Engineer: How does a binder grip a surface that mixes long, positively charged side chains with proline, leucine and phenylalanine? That is the problem at this site on Cilia- and flagella-associated protein 20 from Eimeriidae, and the binder is a nanobody.

Target sequence: MLPAFQSGYISILYSVGSHPLQLWARREGGGSSITKKRDDALGTTAIELRGPVPACHICCPPDPEKALGVTLPVIVLLVKNLNKLFSFEVQTVDSKGVKRRFRASNFQKTARIKPYLCTMPLRMDCGWVYVHLNLADLTRKAFGTNYVQTSRVQVHANCRLKRIFFAEYPFREDQLPEELRLPIEDITS

Starting nanobody: QVQLVESGGGLVQAGDSLRLSCAASGRTSSDGMSGWFRQALGKEREFVAVILLSGGRTYYTDSVKGRFTISRDNAKNTVYLQMNSLKPEDTAVYYCARDRDGDNYIDGDRDEDAYWGQGTQVTVSS

Structure prediction before any mutation:
Amino acid sequence: MLPAFQSGYISILYSVGSHPLQLWARREGGGSSITKKRDDALGTTAIELRGPVPACHICCPPDPEKALGVTLPVIVLLVKNLNKLFSFEVQTVDSKGVKRRFRASNFQKTARIKPYLCTMPLRMDCGWVYVHLNLADLTRKAFGTNYVQTSRVQVHANCRLKRIFFAEYPFREDQLPEELRLPIEDITS
Amino acid sequence: QVQLVESGGGLVQAGDSLRLSCAASGRTSSDGMSGWFRQALGKEREFVAVILLSGGRTYYTDSVKGRFTISRDNAKNTVYLQMNSLKPEDTAVYYCARDRDGDNYIDGDRDEDAYWGQGTQVTVSS
């Protein structure tokens, strides 16, 4: 259980170590795989989700009756584009106590806002990227209410993941603590 | 409201072919994702195949690649599963699924994000 007051950064996935998915339930249907793999571009291990989007995902927290309770409003994925279909979803609660879901995918061309679900296109450059959503901004713009907390995060194939964390404020990449950055820098540019 | 009706199931022998159809009625989008799942007796429902209705890109579970082909006819609002070289292991109830309102999202573990048919039985004897 997370404390009532939260600040800084809260990490919910880090690919390095012996049990990187201990906060996550897994679904490996349809010949899909969720594995630890060394990524040459990253220079360390990543979690790879590969398979059909409908059949392959990880979900945090693992107990469907529990909620994360993260109040930090910015979610960040350090994720590799595998040039295949990819989707993730963040389930939140707003200031009126309503569940609001935000889904991003690279197989959708236009954003759509429904009473309880906002879906949006995800454009990812080649290779490793930061994907982030300002959930407070999105909640206000899509629903006219205020963000309170994140209850659940679900990530589908296809991707490689280094880290998933929440931040207190919107940021530029150079403002992140070093341990939360991608280790790959172009020192010639 | 969308209703999905599967047809084409039956009892066949190993090596035979069957073609399943999934006709959608009601207000549907020409965008979106549609596909087939199956559930054998005593097992969890598993993914078989999916097609993007716009553009026609397809994905299959490994055990059916090269044997099954998913296709669509957008004018008839129908999705098909051509099943060749059937094996006893393919015996299951086959369910058609279609995403809601062209959201391009089906989760085999979460029924509320998609429309589902009632299922059609396929039985393959050796």

Analyst: Much of the starting contact comes from the nanobody's CDR3 loop, with help from CDR2 and the framework. Numbering runs sequentially along each chain, not by an antibody scheme. Every structure and outcome here is computed, with a predicted interface score standing in for an experiment.

Engineer: Take the binder's Ile106 to Asp, in CDR3. The isoleucine rests against target Pro54.

Analyst: That candidate ranks worse than the start, and it has no reliable predicted placement. A proline ring offers a carboxylate no partner, so the swap probably trades a nonpolar contact for the cost of shielding a charge from water.

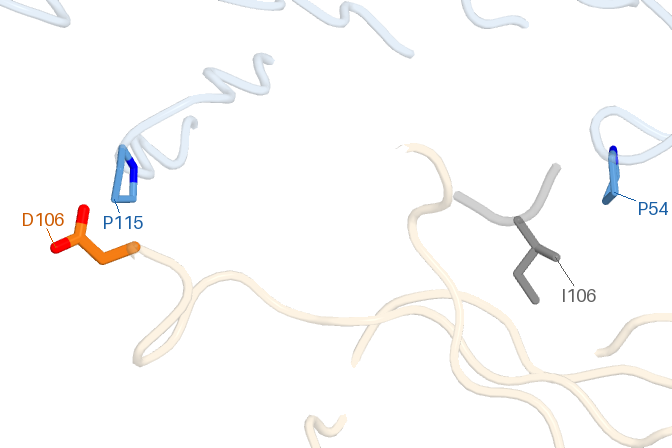
Ile106 to Asp, overlaid on the starting pose near target Pro54 and Pro115, with the old side chain gray, the new one orange and target residues blue. Each close-up shows one of several predicted models, with close polar atoms joined by dashes; only those that persist from model to model count as bonds in the text.

Engineer: What about Arg110 to Glu? This CDR3 arginine forms a salt bridge with target Glu89, but also sits near the target's Arg101 and Arg103.

Analyst: Computed binding goes down, and the docking becomes uncertain. An acid might seem to suit those arginines, but it would forfeit the bridge and face Glu89 with a like charge.

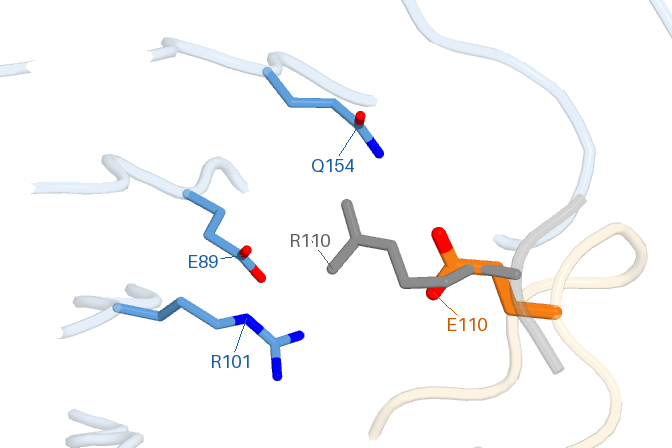
Arg110 to Glu, with target Glu89, Arg101 and Gln154.

Engineer: And the opposite reversal, Asp113 to Lys? That CDR3 aspartate bridges to target Arg101 and Arg103, with Glu89 close by.

Analyst: It is disfavored by the calculation, with no dependable pose to inspect. Lysine would presumably turn attraction to the arginines into repulsion, which nearby Glu89 seems unable to offset.

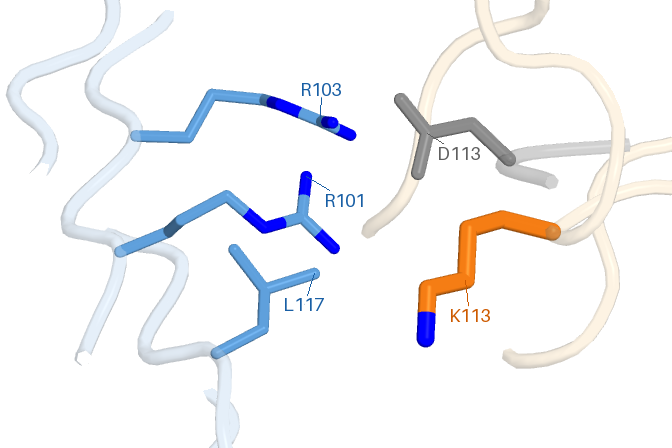
Asp113 to Lys, with target Arg101, Arg103 and Leu117.

Engineer: In CDR1, Met33 only grazes the target's Pro54, Leu85 and Phe107. How does Met33 to Gln fare?

Analyst: It is inferior by the score, and the model cannot place it with confidence. A polar amide may suit those nonpolar neighbors poorly, though such light contacts explain little.

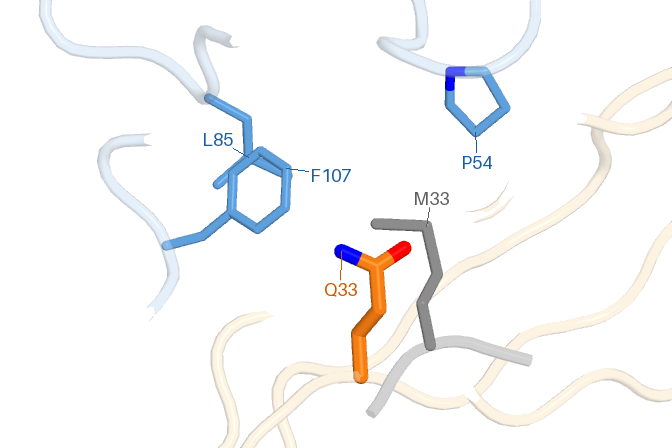
Met33 to Gln, with target Pro54, Leu85 and Phe107.

Engineer: Back in CDR3, consider Tyr105 to Trp. The tyrosine lies against target Arg103 and His156 and hydrogen-bonds to the histidine.

Analyst: The ranking is about the same, so Tyr105 stays. Tryptophan loses the hydrogen bond, still meets both residues, and also reaches target Ser87, Phe88 and Glu89. The wider contact brings no net predicted gain.

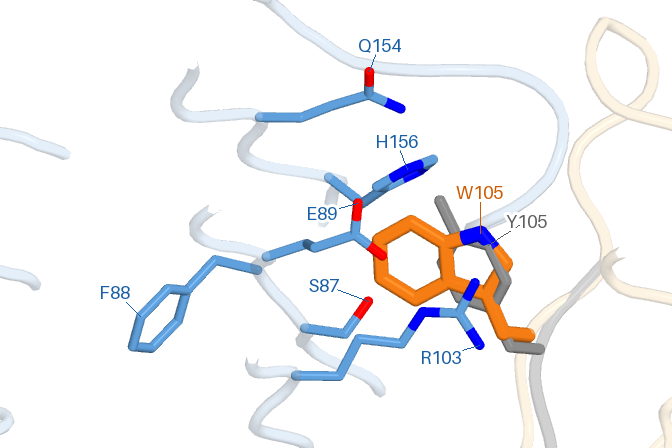
Tyr105 to Trp, with target Ser87, Phe88, Glu89, Arg103, Gln154 and His156.

Engineer: What does Asp113 to Ser do, putting a small neutral group where the acid pairs with target Arg101 and Arg103?

Analyst: This is expected to be a weaker binder, and its position on the target is unclear. Serine adds no repulsion, so losing the salt bridges appears to be costly in itself.

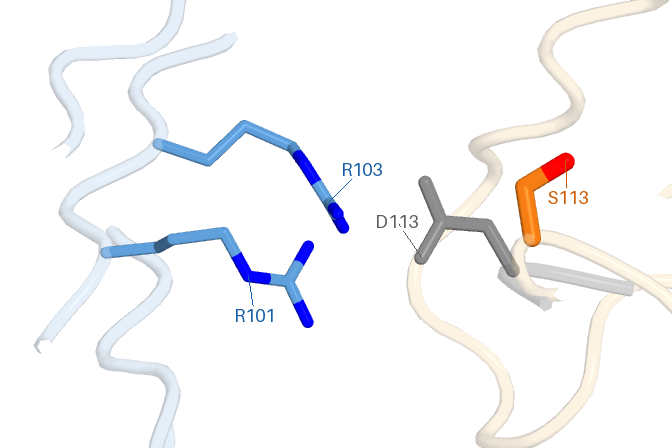
Asp113 to Ser, with target Arg101 and Arg103.

Engineer: How about Arg100 to Pro? This CDR3 arginine just brushes target Lys114.

Analyst: Computed binding is essentially unchanged, and the swap is not kept. Proline makes no consistent target contact, while the binder's Asp103 gains contact with target Arg112 and a hydrogen bond to Thr119. The arginine side chain seems to contribute little.

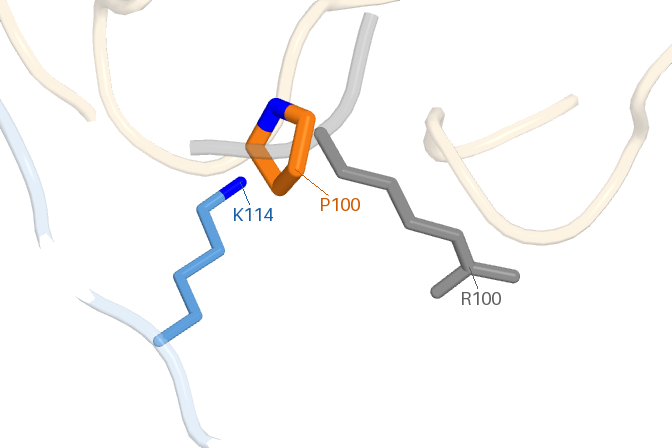
Arg100 to Pro, with target Lys114.

Engineer: Could Asp113 to Tyr offer target Arg101 and Arg103 an aromatic ring in place of their salt bridges?

Analyst: The calculation disfavors it and gives no trustworthy arrangement. Rings can stack with arginine, but positive, small polar and aromatic replacements all lose here, which points to a need for the negative charge.

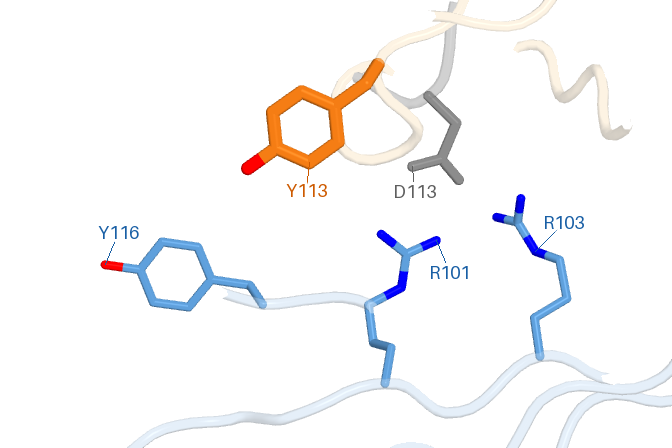
Asp113 to Tyr, with target Arg101, Arg103 and Tyr116.

Engineer: Asn104, in CDR3, touches target Phe107 and hydrogen-bonds to its backbone. What happens with Asn104 to Pro?

Analyst: It ranks about level, so the start remains the best design so far. Proline lies against target Phe107 and Gln108 without that bond. The binder's Asp101 loses its backbone bond to target Arg112 but fits closer to Lys114, and binder Tyr105 reaches target Ser87. These shifts may roughly cancel.

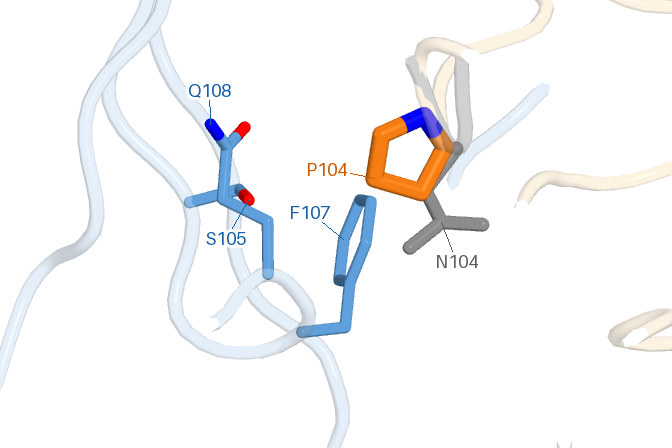
Asn104 to Pro, with target Ser105, Phe107 and Gln108.

Engineer: Met33 to Ile keeps a nonpolar side chain at that faint contact with target Pro54, Leu85 and Phe107. How does it compare?

Analyst: It ranks worse, with the binding geometry left in doubt. Since glutamine also loses, polarity cannot be the whole story. Methionine's flexible, unbranched shape may matter, but the contacts do not settle it.

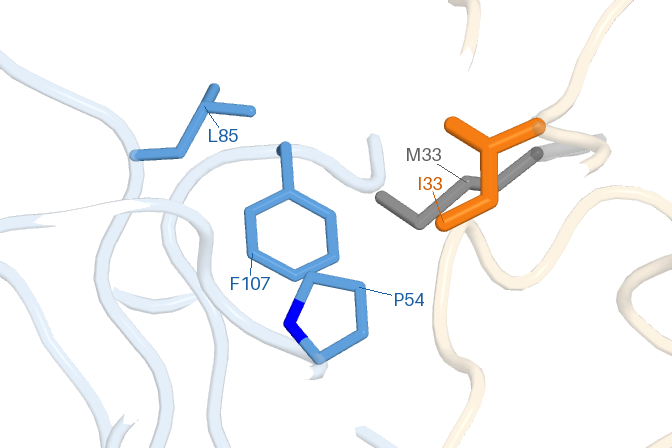
Met33 to Ile, with target Pro54, Leu85 and Phe107.

Engineer: And Arg110 to Gly, which removes both the bridge to target Glu89 and the like charge near Arg101 and Arg103?

Analyst: Computed binding drops, and no convincing pose emerges. Together with the glutamate result, that suggests the arginine's bridge is worth more than the nearby repulsion costs. Glycine may also loosen the loop.

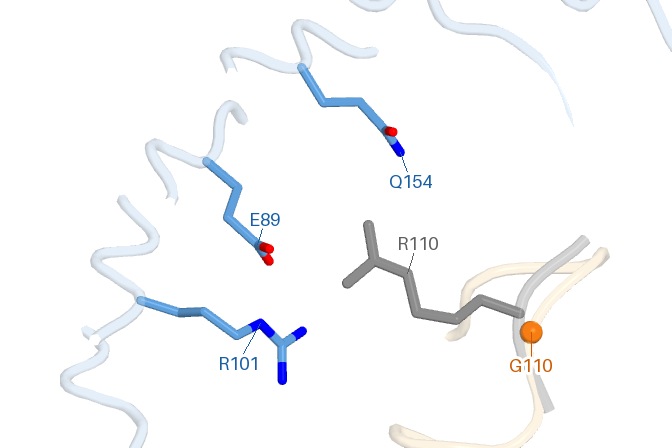
Arg110 to Gly, overlaid on the starting pose near target Glu89, Arg101 and Gln154.

Engineer: Gly108 in CDR3 makes a backbone-to-backbone hydrogen bond with target Pro54. What about Gly108 to Ile?

Analyst: That is superior by the score and becomes the best design so far. The backbone bond survives, and isoleucine adds contact with target Arg27 and Ala55. In the framework, Phe37 now meets target Pro54, while Thr61 loses its close fit against target Gly30. The side chain probably fills space that glycine leaves empty.

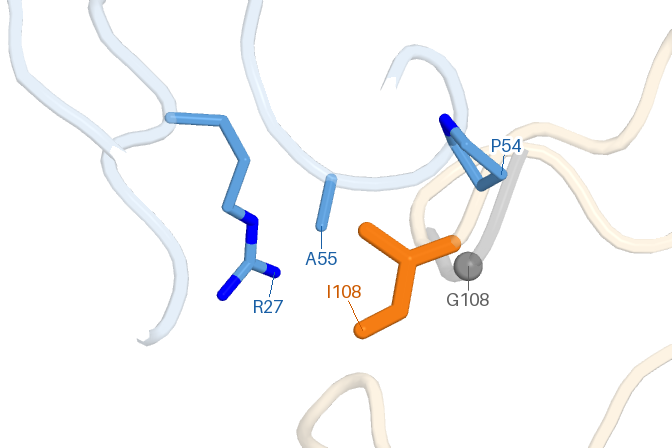
Gly108 to Ile, with target Arg27, Pro54 and Ala55.

Engineer: With Ile108 in place, try Tyr105 to Gly. The ring still lies against target Arg103 and His156, with its hydrogen bond to His156.

Analyst: It is favored by a wide margin, so Gly105 is carried forward too. Glycine hardly reaches target Arg103, but the binder's Met33 settles against target Phe107, and its Phe47 and Thr61 against target Gly30. Binder Phe37 leaves Pro54, and binder Thr61 and Asn104 lose hydrogen bonds to the target backbone. Since tryptophan is no better than tyrosine, one inference is that either bulky ring constrains the fit, while glycine lets the loop reseat.

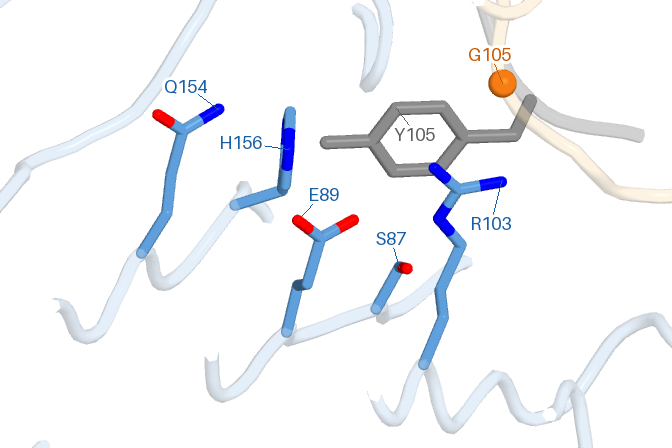
Tyr105 to Gly, with target Ser87, Glu89, Arg103, Gln154 and His156.

Engineer: Now Ile108 to Asp. The isoleucine touches target Arg27 and Ala55, and its backbone bonds to Pro54.

Analyst: Computed binding falls sharply from the best design so far. Aspartate hydrogen-bonds to target Gln154, forms no bridge with Arg27, and gives up the isoleucine's contacts, including the backbone bond. Binder Ile106 also leaves target Pro54, and binder Asp109 loses a hydrogen bond to target His57. The charge seems to pull the loop out of place, despite some new framework contacts.

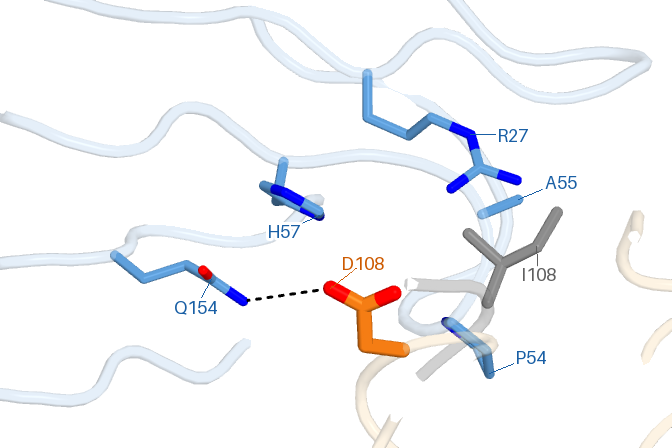
Ile108 to Asp, with target Arg27, Pro54, Ala55, His57 and Gln154.

Engineer: Next door, Asp109 bridges to target Arg27 and both touches and hydrogen-bonds to His57. What does Asp109 to Asn do?

Analyst: It is expected to be a far weaker binder. Asparagine still touches His57, but the bridge and hydrogen bond disappear, as does a backbone bond from binder Gly102 to target Arg112. The two side chains are nearly the same shape, so the charge is likely what counts.

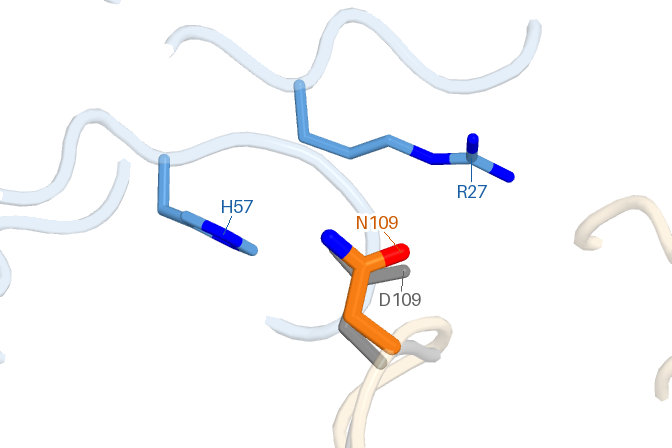
Asp109 to Asn, with target Arg27 and His57.

Engineer: What of Ile106 to Leu, at the contact with target Pro54?

Analyst: The score hardly moves, and Ile106 stays. Leucine keeps the contact, and binder Phe47 and Val50 join it at Pro54, while binder Asp101 eases away from target Lys114 and binder Asn104 loses a hydrogen bond to target Ser105. Given the aspartate result, nonpolar character seems to matter more than exact branching.

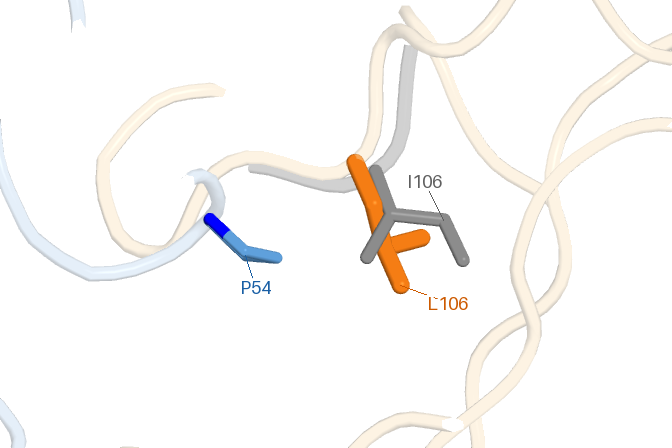
Ile106 to Leu, with target Pro54.

Engineer: In CDR2, Tyr59 leans on target Leu85. How does Tyr59 to Trp rank?

Analyst: About even with the best design so far, which stands. Tryptophan meets the same leucine and finds no new partner, so the larger ring apparently adds nothing.

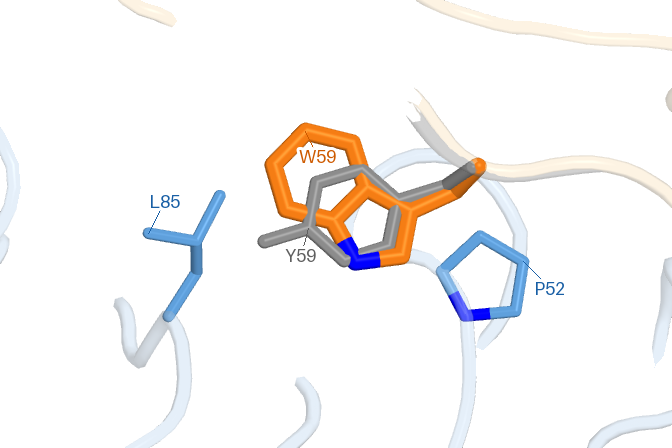
Tyr59 to Trp, with target Pro52 and Leu85.

Engineer: And Tyr59 to Gln, replacing the ring against target Leu85 with an amide?

Analyst: Computed binding goes up, and the swap is kept. Glutamine retains Leu85, reaches target Pro52 and hydrogen-bonds to the backbone of target Val53. Binder Phe47 and Val50 close onto target Pro54, and binder Leu52 onto target Phe107, though a few contacts lapse, including binder Met33 with Pro54. A slim, flexible amide can probably reach a backbone partner that neither ring engages.

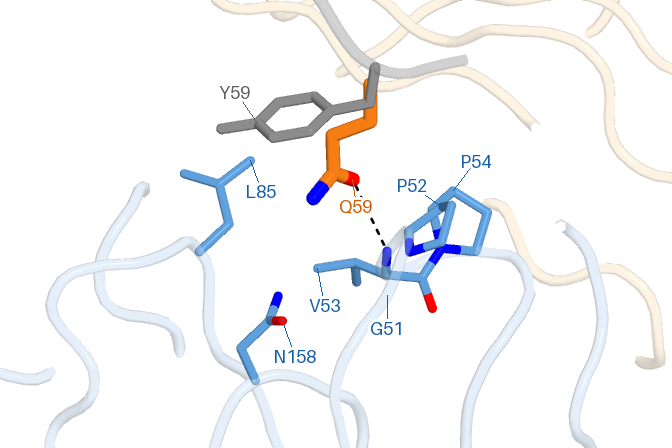
Tyr59 to Gln, with target Gly51, Pro52, Val53, Pro54, Leu85 and Asn158.

Engineer: Which design comes out best overall?

Analyst: The one combining Gly108 to Ile, Tyr105 to Gly and Tyr59 to Gln. It ranks far better than the start, and its interface is predicted with confidence.

Final nanobody: QVQLVESGGGLVQAGDSLRLSCAASGRTSSDGMSGWFRQALGKEREFVAVILLSGGRTQYTDSVKGRFTISRDNAKNTVYLQMNSLKPEDTAVYYCARDRDGDNGIDIDRDEDAYWGQGTQVTVSS

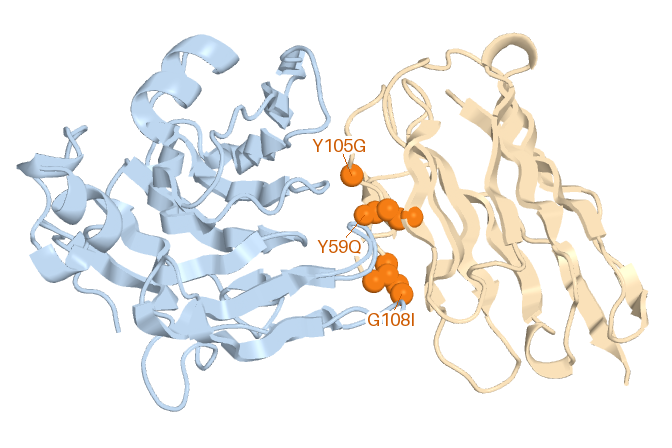
The final complex, with the target pale blue, the binder pale orange and the side chains that differ from the start as orange spheres.

Engineer: So what does this target want from a binder?

Analyst: The predictions favor precisely placed charges in CDR3: Asp109 facing target Arg27 and His57, Asp113 facing target Arg101 and Arg103, and Arg110 facing target Glu89. Around the target loop from Pro52 to Ala55, they favor aliphatic side chains at binder positions 106 and 108, plus glutamine at 59 to bond with the backbone. They prefer glycine to a large ring at binder position 105, and methionine at 33, for less clear reasons.

They disfavor neutralizing or reversing those paired charges, and putting aspartate at 106 or 108, however basic the surrounding surface looks. Enlarging the rings at 59 or 105 brings no predicted benefit.